# Designing an antibody Fv against a HicB family antitoxin

The target is a bacterial HicB family antitoxin of a type II toxin-antitoxin system.

Target sequence: MKKVQVIIEKNDDGLWGRIPEYPSVFTYGKTMSEVESNAIIALQLYFEELPLEWNDIEIELLMDLEQFFKINDYINVTKLARRVGINTSLLRQYARGIKYPGVRQVAKIEAGLRDIGEELVKTQLLGRPVRI

Starting Fv, with heavy (H:) and light (L:) chains each numbered sequentially: VH: EVQLLESGGGLVQPGGSLRLSCAASGFTISLRIFSWVRQAPGKGLEWVSAINVLTGITYYADSVKGRFTISRDNSKNTLYLQMNSLRAEDTAVYYCARSLGQSLYTLDLWGRGTLVTVSS VL: QSVLTQPPSVSAAPGQKVTISCSGSSSDIERLVVSWYQQLPGTAPKLLIYDNNKRRSGIPDRFSGSKSGTSATLGITGLQTGDEADYYCGTLIESTRTAVFGGGTKLTVL

Modelled complex:
Amino acid sequence: MKKVQVIIEKNDDGLWGRIPEYPSVFTYGKTMSEVESNAIIALQLYFEELPLEWNDIEIELLMDLEQFFKINDYINVTKLARRVGINTSLLRQYARGIKYPGVRQVAKIEAGLRDIGEELVKTQLLGRPVRI
Amino acid sequence: EVQLLESGGGLVQPGGSLRLSCAASGFTISLRIFSWVRQAPGKGLEWVSAINVLTGITYYADSVKGRFTISRDNSKNTLYLQMNSLRAEDTAVYYCARSLGQSLYTLDLWGRGTLVTVSS
Amino acid sequence: QSVLTQPPSVSAAPGQKVTISCSGSSSDIERLVVSWYQQLPGTAPKLLIYDNNKRRSGIPDRFSGSKSGTSATLGITGLQTGDEADYYCGTLIESTRTAVFGGGTKLTVL
Repeated sequence: MKKVQVIIEKNDDGLWGRIPEYPSVFTYGKTMSEVESNAIIALQLYFEELPLEWNDIEIELLMDLEQFFKINDYINVTKLARRVGINTSLLRQYARGIKYPGVRQVAKIEAGLRDIGEELVKTQLLGRPVRI
Repeated sequence: EVQLLESGGGLVQPGGSLRLSCAASGFTISLRIFSWVRQAPGKGLEWVSAINVLTGITYYADSVKGRFTISRDNSKNTLYLQMNSLRAEDTAVYYCARSLGQSLYTLDLWGRGTLVTVSS
Repeated sequence: QSVLTQPPSVSAAPGQKVTISCSGSSSDIERLVVSWYQQLPGTAPKLLIYDNNKRRSGIPDRFSGSKSGTSATLGITGLQTGDEADYYCGTLIESTRTAVFGGGTKLTVL
């Protein structure tokens, strides 16, 4: 299993991915899933004869907080900061690329995002209120 | 073997049109990026256009944007460059080139080129 | 106006070493990744070096590449008369997703 990191940046046309381990290899997609698939294809073309240990390529998609909030523009930064327990001004600075979080802050933000995601997966919706 | 072969060059009047072809052999174009690169007589290389055959996304240098169109036909394993509103400064040898991986700037396979002359 | 600047010419005697520089202007090429091409007289360009310092298969190890900041260098040792050619660097302009070449360097082997 070969793990390859792809760094995601949002542009006007979609998602642009670059690969630090292979800097001449770029990938593009309209969705994260498309970027992942295209990255595998781009690497296969770059190494016409892939090493035997590369039978499976696992793509790890990474983004900084500025790109994360650009991609997920439906997320309110201030409300997320309150939910996760991070200073709202500080998270806004991270979201704008003015300051950069340390490892502990990144882990805290990721844990909060994971908790939110697990709650959303469990959600079931009613079309109308339930009445007595 | 593995090669690219350009064709369709020739003499054309200013304001005219010309379509270049680039036939690939020894490999399929379907997953790759291709570029057209031109070189005016006695001058350096100028990148003109590229297409990602997999995604259909196209790219153009500012000097040709709106006048040139890059395209492909996967069933013929061939790339095309449609050149409209030709000018004297478009006179050049036009090369078709294949990218290494999905890189626009790393061109690992080049054709022999085809000459386009724009002259009255 | 050129994004990539190369010396117009360099020369050295057979057996010697030469370097060819490729300098990016600021801003748009902070993460410059450079390819090097050889163009022998009357022929199409040929890829020598990619990803700044990786030799393409079949290229002799007397060709080398390096990069420091926004400047890249092609090195050729053990010069041969057959190395007399034009040499181009190329890179991506990330902001426009377009490729550019340097102006080219004519190598003369005297």

All structures and outcomes here are computed predictions that only experiments could confirm.

## The heavy-chain loops and CDR-L3

Design 1. The starting Fv, the first parent, has no reliable pose from which to read contacts. How do the replacements H:L31Y, H:R32K and H:S103N fare?

Result: The design ranks worse. Its pose is also uncertain, so no contact explains the drop.

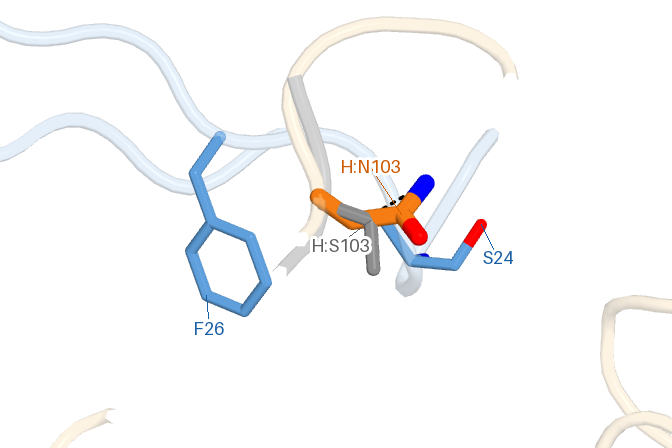
H:S103N near target Ser24 and Phe26, with the old side chain gray, the new one orange and target residues blue. These views use one predicted model apiece and draw its polar contacts as dashes; only those that persist from model to model count as bonds in the text.

Design 2. H:Arg98, at the base of CDR-H3, likewise has no assignable partner. What does reversing its charge with H:R98E do?

Result: It ranks about level with the parent and still cannot be placed reliably. The starting Fv remains the parent.

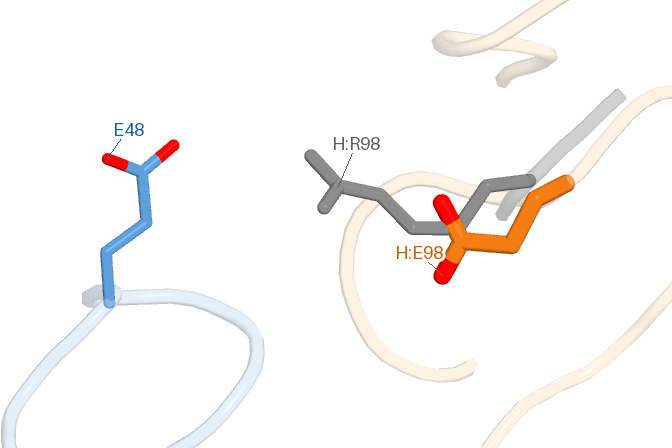
H:R98E, shown with target Glu48.

Design 3. With the parent's contacts still unknown, what follows from combining H:Y59F, H:Q102W and L:R97V?

Result: The design ranks far better and becomes the parent. A defined pose appears, in which H:Trp102 makes a backbone-to-backbone hydrogen bond with target Phe26 and rests against strand residue Thr27 and helix residues Asn38, Ile41 and Ala42. H:Phe59 and L:Val97 both meet target Trp16. Less polar side chains probably suit this largely hydrophobic surface, though no single replacement can take the credit.

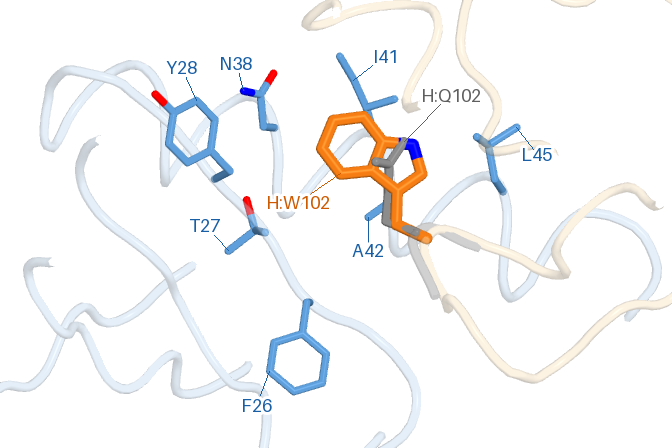
H:Q102W among target Phe26, Thr27, Tyr28, Asn38, Ile41, Ala42 and Leu45.

## Around target Ser24 and the helix

Design 4. H:Tyr105 lies against target Ser24. What happens when H:Y105F removes its hydroxyl?

Result: This scores below the parent. H:Phe105 keeps target Ser24 and adds Phe26, and L:Lys54 gains a hydrogen bond to target Tyr46. However, H:Arg32 loses its salt bridge to target Glu48, while H:Ile57 and H:Phe59 leave target Tyr28 and Trp16. The losses elsewhere may outweigh the gains.

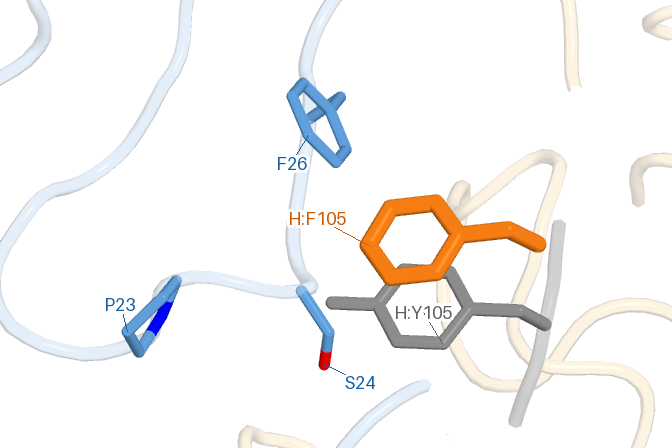
H:Y105F beside target Pro23, Ser24 and Phe26.

Design 5. H:Leu54 grazes target Asn38 and Ile41, H:Thr55 sits on target Tyr28, and L:Asp28 has no lasting partner. How do H:L54F, H:T55V and L:D28I perform together?

Result: They rank worse. H:Phe54 settles on target Ile41, but H:Val55 only brushes Tyr28 and Asn38. H:Leu31 leaves target Ile41, and both the H:Arg32 salt bridge and the H:Trp102 backbone bond disappear. The bulkier ring may nudge neighbouring loops, although its effect is not isolated.

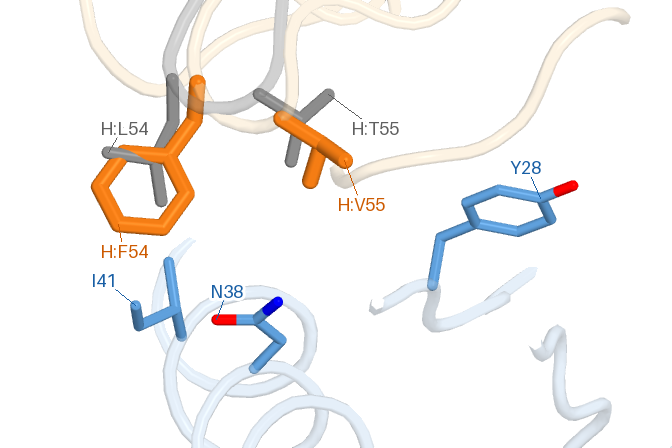
H:L54F and H:T55V with target Tyr28, Asn38 and Ile41.

Design 6. H:Arg32 touches target Leu45 and pairs with Glu48, and H:Tyr105 meets target Ser24. L:Asp51 lies against target Pro23 and hydrogen-bonds to Tyr46 and to the side chain and backbone of Ser24. What comes of H:R32T, H:Y105H and L:D51N?

Result: The design scores far below the parent, and its pose shifts. H:His105 hydrogen-bonds to target Ser24, but H:Thr32 finds no stable partner and the H:Trp102 backbone bond breaks. L:Asn51 trades the aspartate's hydrogen bonds for packing against target Tyr46 and Phe47. That polar network may need a carboxylate, though the other replacements could contribute.

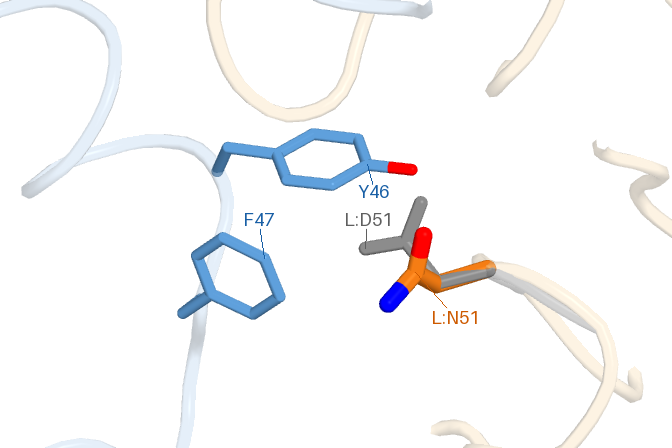
L:D51N near target Tyr46 and Phe47, with the old binder laid onto the new pose.

## The light-chain loops and their heavy-chain neighbours

Design 7. H:Leu54 skims the target helix, L:Arg31 sits near the similarly charged target Arg18, and L:Leu92 contacts target Phe26. Where do H:L54M, L:R31Y and L:L92F place the design?

Result: It ranks far worse. Locally the changes look attractive: the like-charge pairing is gone, H:Met54 meets target Ile41, and L:Phe92 spans target Trp16 and Phe26. Yet L:Tyr31 holds no contact, H:Phe59 leaves target Trp16, and the H:Arg32 salt bridge and H:Trp102 backbone bond are lost. Added bulk may disturb the existing fit.

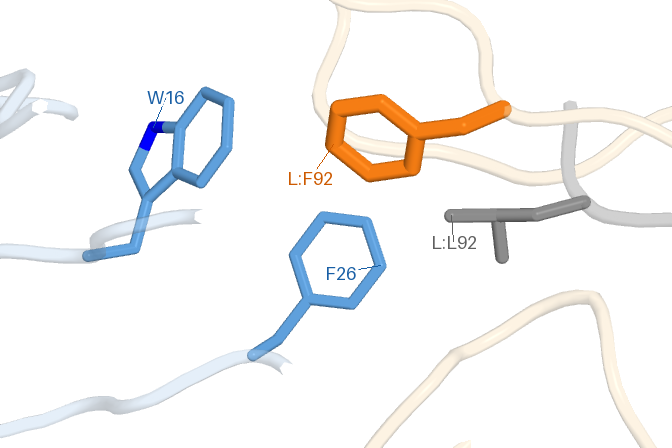
L:L92F with target Trp16 and Phe26.

Design 8. H:Thr55 rests on target Tyr28, H:Gly101 lightly touches target Ala42, Leu45 and Tyr46, and L:Asp51 bonds to target Ser24 and Tyr46. What if H:T55R, H:G101A and L:D51E enlarge all three?

Result: The combination scores far below the parent, with no dependable pose. The glycine may leave little room for a methyl group, or glutamate may overreach the aspartate's partners, but there are no contacts to check either idea.

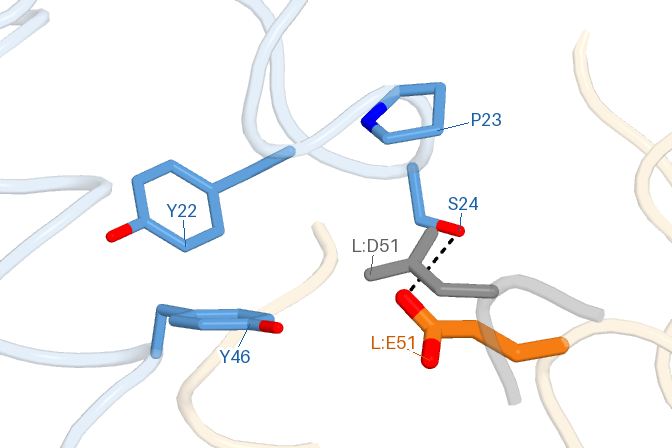
L:D51E beside target Tyr22, Pro23, Ser24 and Tyr46.

## Facing the target's aromatic strands

Design 9. H:Trp102 bridges the target's strand and helix, H:Tyr105 touches target Ser24, and L:Leu92 touches target Phe26. What is the effect of H:W102I, H:Y105W and L:L92V?

Result: The design ranks far worse and loses its defined pose. Isoleucine plausibly cannot cover the surface that the broad indole ring does, although the accompanying replacements may also matter.

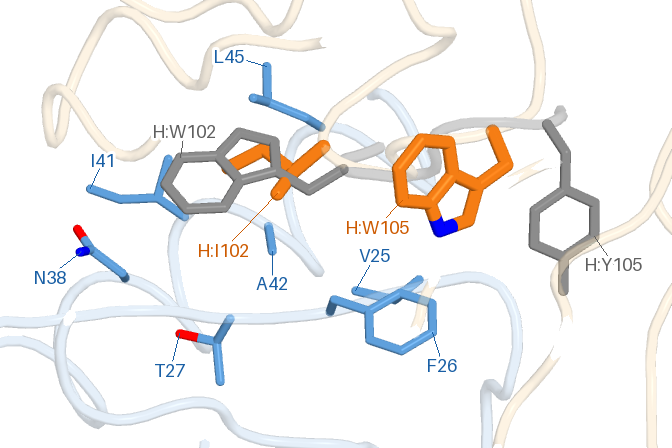
H:W102I and H:Y105W with target residues including Phe26, Thr27, Asn38, Ile41 and Ala42.

Design 10. H:Leu104 makes no persistent contact with the target. How does H:L104P fare alone?

Result: It scores far below the parent. H:Pro104 and H:Tyr105 both reach target Phe26, but H:Tyr105 leaves target Ser24 and H:Trp102 loses its backbone bond. Proline restricts the backbone, and in this parent it probably favors a loop shape that pairs poorly with the target strand.

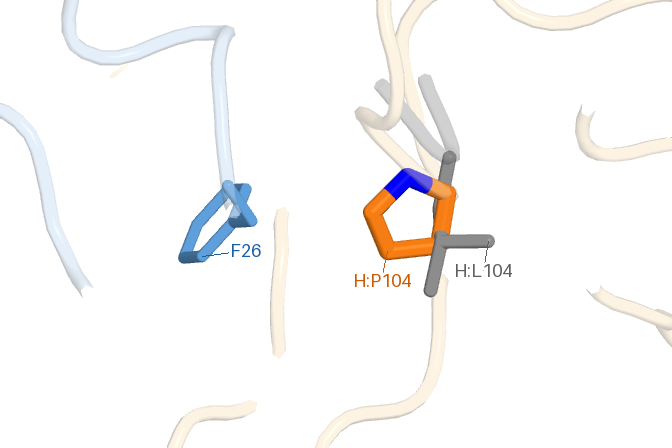
H:L104P next to target Phe26.

Design 11. H:Phe59 lies against target Trp16. What does the smaller, nonaromatic side chain of H:F59L do?

Result: This single replacement ranks far worse. H:Leu59 keeps no steady hold on the target. The H:Trp102 backbone bond goes too, as do the salt bridges from H:Arg32 to target Glu48 and from L:Arg56 to target Glu49. The ring's reach and flat face likely help position the whole Fv.

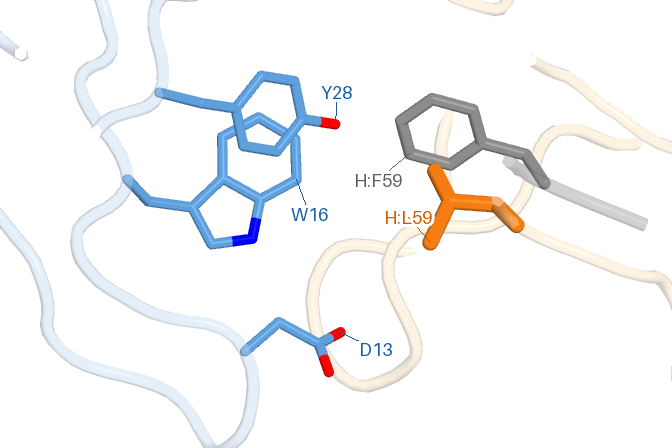
H:F59L with target Asp13, Trp16 and Tyr28.

Design 12. H:Phe59 contacts target Trp16, H:Ser103 touches target Ser24 and hydrogen-bonds to its backbone, and L:Arg31 is near target Arg18. How do H:F59D, H:S103N and L:R31G compare with the parent?

Result: They score far below it, and the pose becomes uncertain. Replacing a ring with a charge beside target Trp16 is a plausible cost. H:S103N also appears in the lower-ranked Design 1, but is not isolated in either.

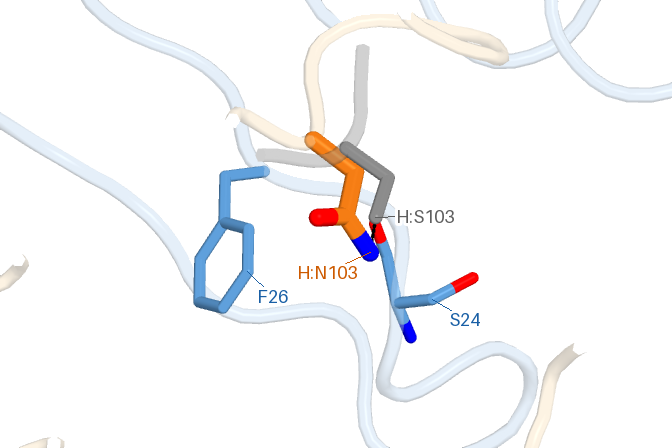
H:S103N beside target Ser24 and Phe26.

Design 13. H:Arg32 contacts target Leu45 and Glu48, H:Ile33 has no regular partner, and H:Thr55 rests on target Tyr28. What do H:R32Y, H:I33Q and H:T55V bring?

Result: The design ranks better and becomes the parent. H:Tyr32 keeps target Leu45 without the salt bridge, while H:Val55 lies on target Tyr28 and H:Gln33 grazes it. The backbone bond to target Phe26 passes from H:Trp102 to H:Gly101, and the H:Trp102 backbone now bonds to target Tyr28. H:Ile57 gains target Asp13, whereas H:Leu31 and H:Phe59 leave target Ile41 and Trp16.

The rearranged pairing with the strand may explain the gain. No replacement is isolated, and H:T55V also occurs in Design 5, which ranks worse.

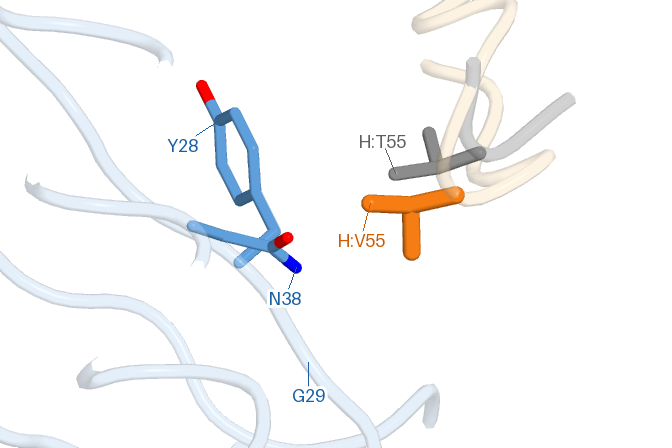
H:T55V with target Tyr28, Gly29 and Asn38.

Design 14. In this parent, H:Leu104 just brushes target Phe26 and Tyr28. What does H:L104P do here?

Result: It scores above the parent and is kept. H:Pro104 and L:Val97 now pack against target Phe26, while H:Trp102 gives up target Ile41. Unlike in Design 10, no backbone bond is lost. With H:Gly101 now pairing with the strand, proline may steady a loop shape that already fits.

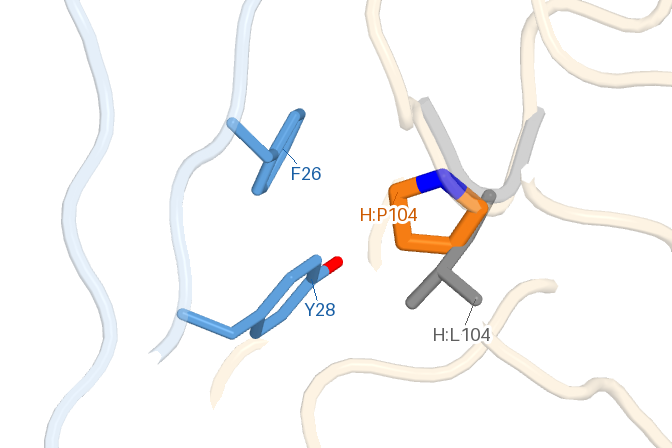
H:L104P with target Phe26 and Tyr28.

## The whole interface

Design 14 is the best overall and ranks far better than the start, with a confidently predicted interface. It carries H:R32Y, H:I33Q, H:T55V, H:Y59F, H:Q102W, H:L104P and L:R97V.

Its sequence: VH: EVQLLESGGGLVQPGGSLRLSCAASGFTISLYQFSWVRQAPGKGLEWVSAINVLVGITFYADSVKGRFTISRDNSKNTLYLQMNSLRAEDTAVYYCARSLGWSPYTLDLWGRGTLVTVSS VL: QSVLTQPPSVSAAPGQKVTISCSGSSSDIERLVVSWYQQLPGTAPKLLIYDNNKRRSGIPDRFSGSKSGTSATLGITGLQTGDEADYYCGTLIESTVTAVFGGGTKLTVL

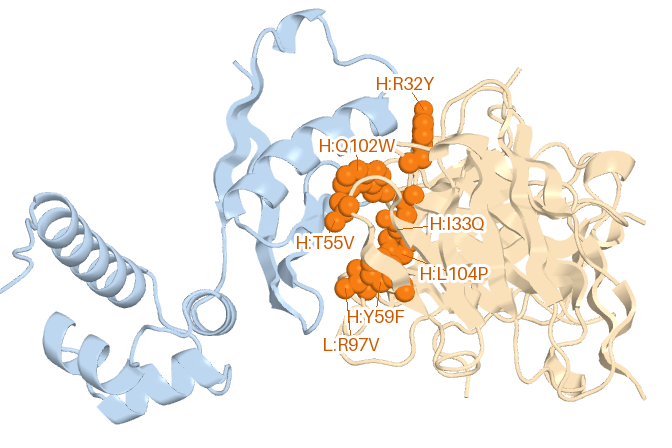
The final complex, with the target pale blue, the binder pale orange and side chains that differ from the start as orange spheres.

The predictions favor a CDR-H3 that pairs with the target's backbone, through H:Gly101 to Phe26 and H:Ser103 to Ser24. Between them a large aromatic residue, H:Trp102, spans the target's strand and helix. H:Pro104 helps only in the parent with the rearranged pairing.

Around this loop, they favor aromatic or hydrophobic cover: H:Phe59 and H:Val55 on target Tyr28, H:Tyr32 on Leu45, H:Tyr105 and L:Leu92 on Phe26, and L:Val97 on Trp16 and Phe26. At the polar edge, the short carboxylate of L:Asp51 bonds to target Ser24 and Tyr46, and L:Arg56 pairs with target Glu48.

They disfavor leucine in place of H:Phe59 and removing the hydroxyl of H:Tyr105. Less certainly, because those replacements come in groups, they disfavor changing H:Gly101, H:Trp102, H:Ser103 or L:Asp51. Above all, they disfavor extra side-chain packing gained at the cost of the backbone bond to target Phe26.